Biochemist: The target is FliS, a flagellar secretion chaperone from Bacillota: MVQSGANAYMNNSVSTASPQELTLMLYNGAIKFANQGLVELDNKNIEKVNNNLMRVQDIISEFRITLNRDVPIAKEMDKLYEYMIWRLTEANMSKDKAMVEEVIEMLRELRDTWKEAMKLAKTGNKPASGE

The starting nanobody is: QVQLVESGGGLVQAGGSLRLSCAASGFTFRRNFRWWYRQAPGKEREWVAAIFPSGKSTWYADSVKGRFTISRDNAKNTVYLQMNSLKPEDTAVYYCNVFYLTPDNGADSYWGQGTQVTVSA

Predicted complex (target, then binder):
Amino acid sequence: MVQSGANAYMNNSVSTASPQELTLMLYNGAIKFANQGLVELDNKNIEKVNNNLMRVQDIISEFRITLNRDVPIAKEMDKLYEYMIWRLTEANMSKDKAMVEEVIEMLRELRDTWKEAMKLAKTGNKPASGE
Amino acid sequence: QVQLVESGGGLVQAGGSLRLSCAASGFTFRRNFRWWYRQAPGKEREWVAAIFPSGKSTWYADSVKGRFTISRDNAKNTVYLQMNSLKPEDTAVYYCNVFYLTPDNGADSYWGQGTQVTVSA
């Protein structure tokens, strides 16, 4: 893992967490900020909507920075992250809850996939590797 | 070992439809992403569509949006690409891909051998 993203986000009281646990915390944080953005859309608080959605974008940007570029699918994963960032910008501009909800569902699926990967690694049932 | 087998390709007239299938085997993880790519002769491989592990989220290239639909049947470990309103420029070998995230902030992936789609004018 490239150090700058995960460690910059977690460089204080959570430095004892494993890199895998830090990544899970980032997914959960992004989901939390995105859900708070939905609440503030209902409250019509433009400033808080902007702040919360920007926090989601910051976290996704860290995923892009730390992406392992040596795997063949990395280019497509980067495009997915770019789409999610762009979608949040569009949602923020149009105040469209459905666009935020789309990104939340994508984040949840990514988080759940990460949780499965962590579980399999701990039990020694790591999926077969390849390109 | 992980295997992906595409099927359903063929020759079709412009305006027609085809449904591609991609059956996967040889792995036990449930949360995997499925993508379709295509490669026309003399061109680079082009991403077409993606579907997330639950099937709830999908994503399409602009060139196929509104015409193609990706779906999945997780019980059969199979992903589908319904291709409608086909154009000659859709002519290509279509490849499916499966990948999943790894604990080192990366991904492992596997490719099928492809299925030919030819769209005649």

Structural biologist: All the structures and binding effects here are computed, and only experiments could confirm them.

Biochemist: Numbering each chain sequentially, does the binder's F52V with D108S improve binding, or is it a liability?

Structural biologist: It's a predicted liability. F52, in CDR2, rests against the target's L80, M106 and E109, while D108 in CDR3 only grazes target K126. Valine is probably too short to cover that largely hydrophobic patch, but the variant has no reliable pose, and the two mutations can't be separated.

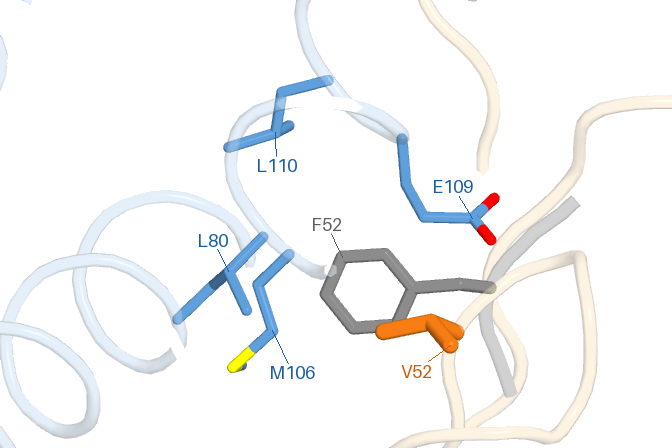
F52V is shown with the old side chain gray, the new one orange, and target L80, M106, E109 and L110 blue. Throughout, dashed lines are the polar contacts of just the one model drawn; the text counts only contacts that most of the models share.

Biochemist: If F52E were built, would it beat the starting design?

Structural biologist: Probably not; it's predicted to fall short. Its placement is uncertain, but a carboxylate would plausibly suit neither the target's nonpolar L80 and M106 nor its acidic E109.

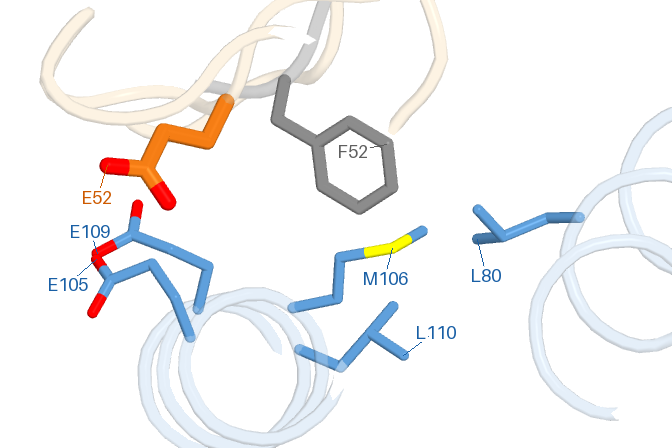
F52E is shown with target L80, E105, M106, E109 and L110.

Biochemist: Consider R31H with D108N. Does it raise, lower or preserve binding?

Structural biologist: Lowers it, by prediction. R31 in CDR1 lies along target D112, T113 and E116, with a salt bridge to D112 and a backbone hydrogen bond to E116. Histidine, shorter and mostly neutral, likely serves this acidic stretch less well. There's no dependable pose to check, though, and D108N may contribute.

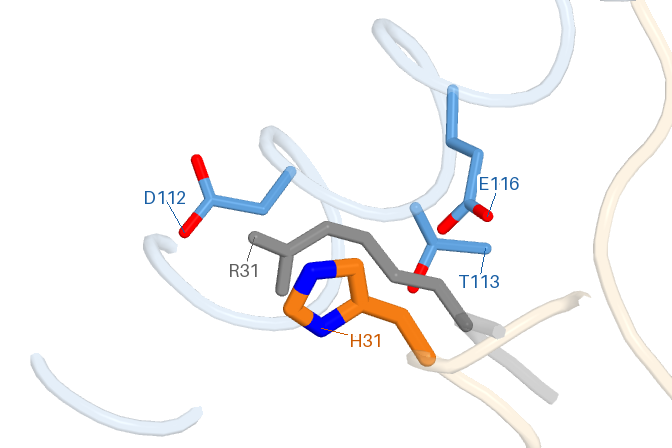
R31H is shown with target D112, T113 and E116.

Biochemist: Does F29Q help binding or hurt it?

Structural biologist: It's predicted to help, so this variant becomes the template for further mutations. F29 in CDR1 contacts target L120 and P127. Glutamine keeps only L120, and the binder's Y100 loses P127 too, so the contacts don't explain the gain.

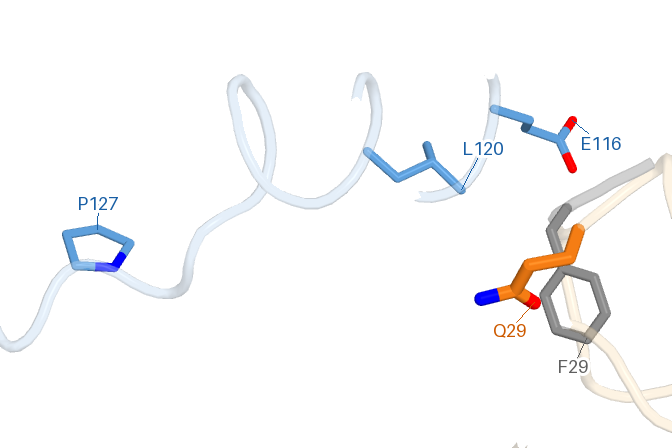
F29Q is shown with target E116, L120 and P127.

Biochemist: Would a variant with F33L and P53N beat the template?

Structural biologist: Probably not; it's expected to fall far short. F33 in CDR1 sits against target L110 and T113, and P53 in CDR2 against target E109. Leucine may cover less of that helix, and losing proline may loosen the loop. With no trustworthy pose and two changes at once, I can't divide the blame.

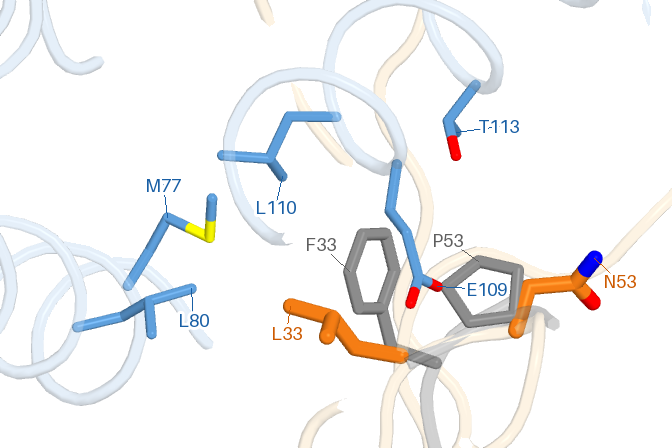
F33L and P53N are shown with target M77, L80, E109, L110 and T113.

Biochemist: Take F52H with S54T. Does binding rise, fall or hold?

Structural biologist: Predicted binding falls sharply. In the template, S54 in CDR2 hydrogen bonds to target E109 through both backbone and side chain. Threonine's extra methyl could disturb that, while histidine brings a smaller, more polar ring to F52's hydrophobic patch. Both are inferences, since this variant can't be placed reliably.

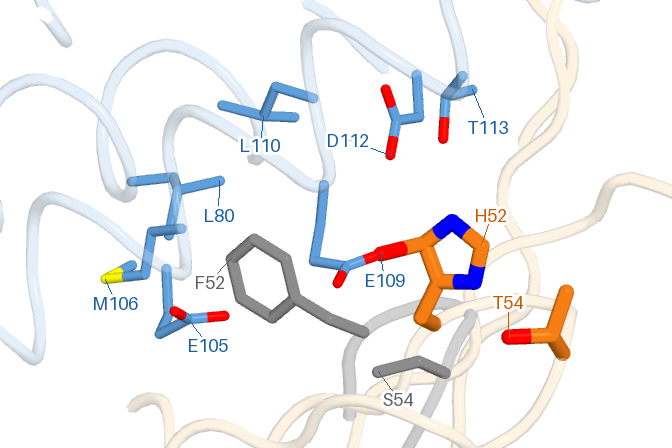
F52H and S54T are shown with target residues including L80, M106 and E109.

Biochemist: Is L101M with A107G an improvement or a liability?

Structural biologist: A large predicted improvement, and both CDR3 mutations enter the template. M101 touches the same target residues as the leucine, M77, T113 and W114, while position 107 stays in faint contact around target I73. Elsewhere, the binder's W35 and W47 gain target K79 and its F99 gains target E76, although some contacts go, including binder N105's hydrogen bond to target T66. Flexible methionine and glycine may let the interface settle differently, but neither can take sole credit.

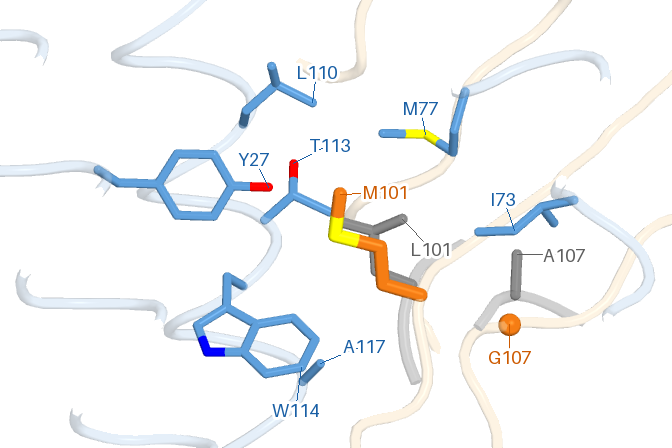
L101M and A107G are shown with target residues including I73, M77, T113 and W114.

Biochemist: Assuming N97D were made, would it outdo the template?

Structural biologist: Probably not; it's computed to be far worse. N97, at the base of CDR3, only brushes target E76, but aspartate puts a negative charge beside that carboxylate. Repulsion is the likely cost, and a new contact between binder S57 and target M106 doesn't make up for it.

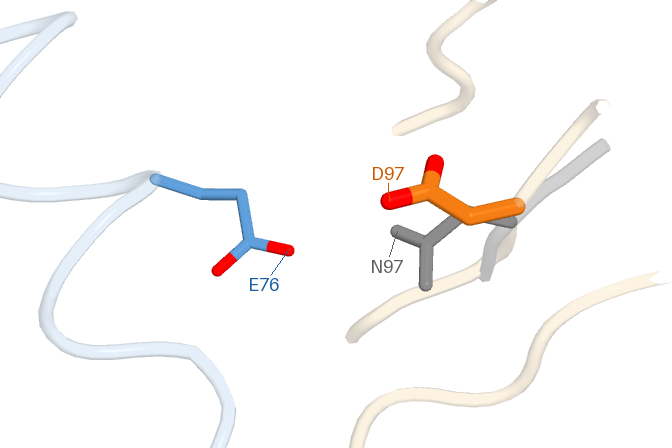
N97D is shown with target E76.

Biochemist: Consider R30M. Does it strengthen, weaken or preserve binding?

Structural biologist: Roughly preserves it in the model, so the template keeps R30. This CDR1 arginine forms a salt bridge with target E116, which methionine hardly reaches. The bridge seems to be worth little, perhaps because water competes for both charges.

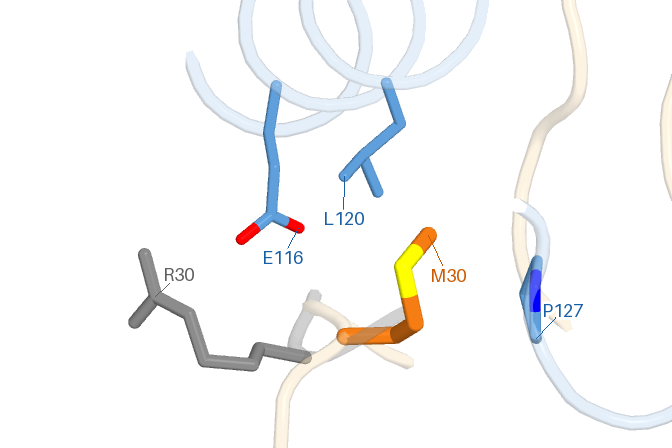
R30M is shown with target E116, L120 and P127.

Biochemist: Does F52Y improve binding, or does it cost something?

Structural biologist: It carries a predicted cost. Tyrosine keeps the contacts with target L80, M106 and E109, and the binder's W35 and F99 also reach L80, but framework Y37 loses its hydrogen bond to target E76. The added hydroxyl may be awkward in this patch and nudge the binder aside.

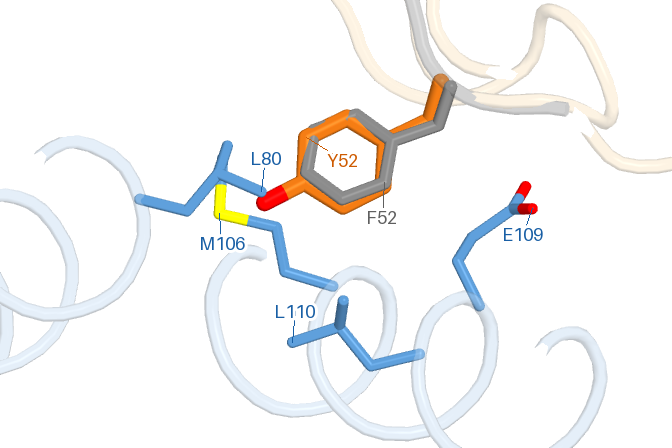
F52Y is shown with target L80, M106, E109 and L110.

Biochemist: If R31Y and S54H were combined, would that beat the template?

Structural biologist: Probably not; modelled binding is weaker. Tyrosine still lies along target D112, T113 and E116, but gives up the salt bridge R31 now makes with target E109. H54 leans on E109 and D112 and keeps the backbone hydrogen bond to E109, losing the side-chain one. Binder S57 picks up bonds to E109, apparently without compensating. Either mutation could be responsible.

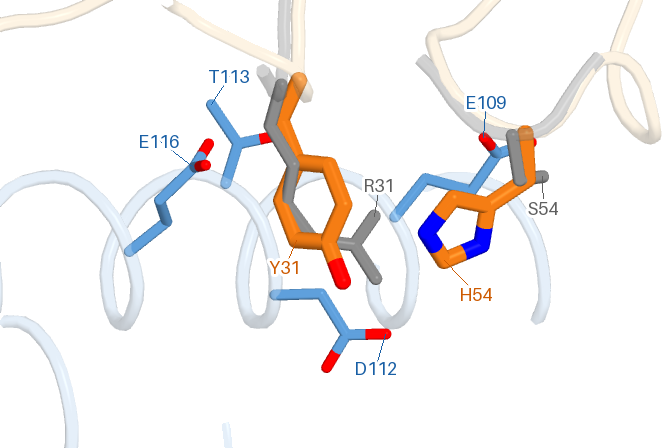
R31Y and S54H are shown with target E109, D112, T113 and E116.

Biochemist: Take S57A. Does it raise, lower or maintain binding?

Structural biologist: It's predicted to raise it, and A57 joins the template. Either residue at this CDR2 position only skims target E105, M106 and E109, but with alanine the binder's P53 regains contact with E109. Removing the hydroxyl may seat the loop better, though the contacts offer little evidence.

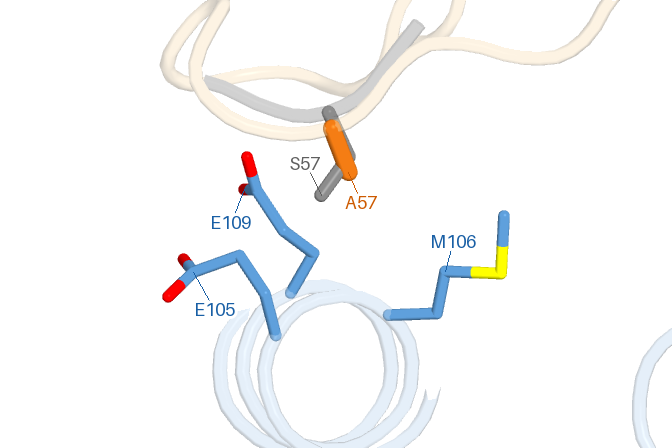
S57A is shown with target E105, M106 and E109.

Biochemist: Is Q29Y a benefit or a liability?

Structural biologist: Neither; it's predicted to be about neutral, and Q29 stays. Glutamine now just grazes target E116, whereas tyrosine rests on target L120. An aromatic contact there seems to add little.

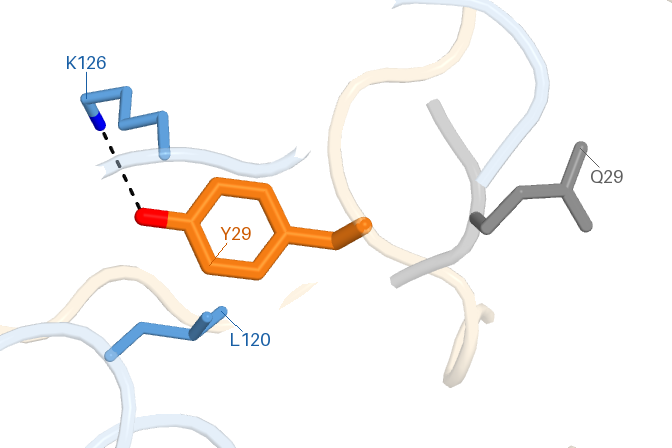
Q29Y is shown with target L120 and K126, with the old binder laid onto the new pose.

Biochemist: Would N105R with S109M, if built, bind better than the template?

Structural biologist: Most likely, yes, according to the prediction, and both are carried forward. In CDR3, R105 keeps the asparagine's contact with target W114 and adds hydrogen bonds to target T66 and the backbone of F63. Binder S109 has no consistent partner, while methionine reaches target I73 and E76. Both longer side chains extend the interface, so either might supply the gain.

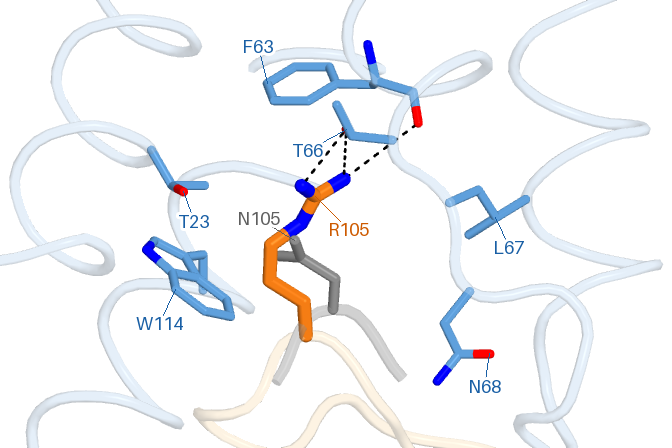
N105R is shown with target residues including F63, T66 and W114.

Biochemist: Consider Q29F with R105N. Does it raise, lower or preserve binding?

Structural biologist: Approximately preserves it, as computed, so the template is unchanged. F29 settles against target L120, and binder P103 gains target A117. N105 loses the arginine's contacts and merely brushes target V71, while the binder's backbone hydrogen bonds to target E116 and Q20 disappear. The contacts don't readily explain a tie, which cautions against crediting R105 alone for the previous gain.

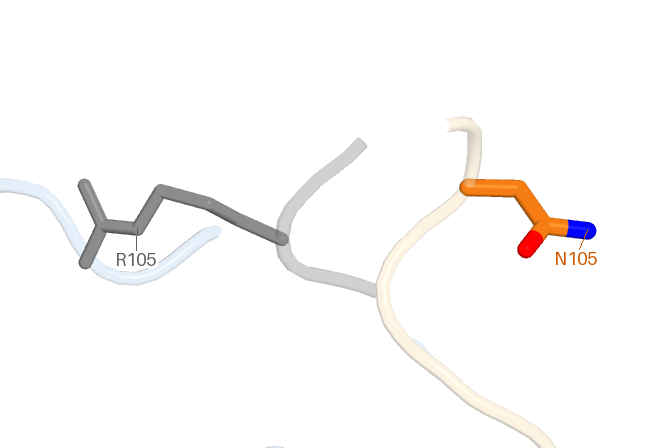
R105N is shown with the old binder laid onto the new pose and no target residue close enough to draw.

Biochemist: Which design is best overall?

Structural biologist: The one carrying F29Q, S57A, L101M, N105R, A107G and S109M, which has a confidently modelled interface and far better predicted binding than the start: QVQLVESGGGLVQAGGSLRLSCAASGFTQRRNFRWWYRQAPGKEREWVAAIFPSGKATWYADSVKGRFTISRDNAKNTVYLQMNSLKPEDTAVYYCNVFYMTPDRGGDMYWGQGTQVTVSA

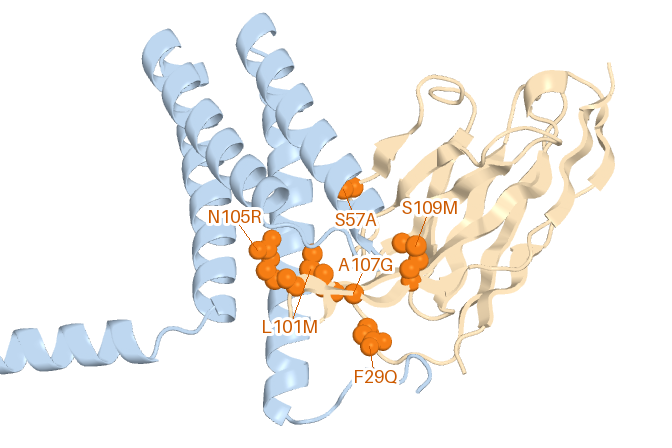
The final complex is shown with the target pale blue, the binder pale orange, and side chains that differ from the start as orange spheres.

Biochemist: What does this target want from a binder?

Structural biologist: The predictions favor hydrophobic side chains against its helices, with polar partners for the acidic residues around them. The clearest preference is phenylalanine at binder position 52, on target L80 and M106, where even tyrosine does worse. The binder's F33, W35, W47, W59 and F99 extend that aromatic surface. Its R31 and S54 engage target E109, and its Y37 bonds to target E76, although positions 31, 33 and 54 are only probed in paired mutations, and Y37, F99 and the tryptophans not at all.

In CDR3, the predictions favor methionine at 101, against target M77 and W114, together with glycine at 107. They also favor methionine at 109, against target I73, together with arginine at 105, though that arginine may be dispensable. Alanine suits binder position 57, while 29 and 30 look more tolerant. They disfavor acidic side chains at binder positions 52 and 97, especially aspartate beside target E76, and variants that give up the binder's R31, its F33 with P53, or its F52 with S54.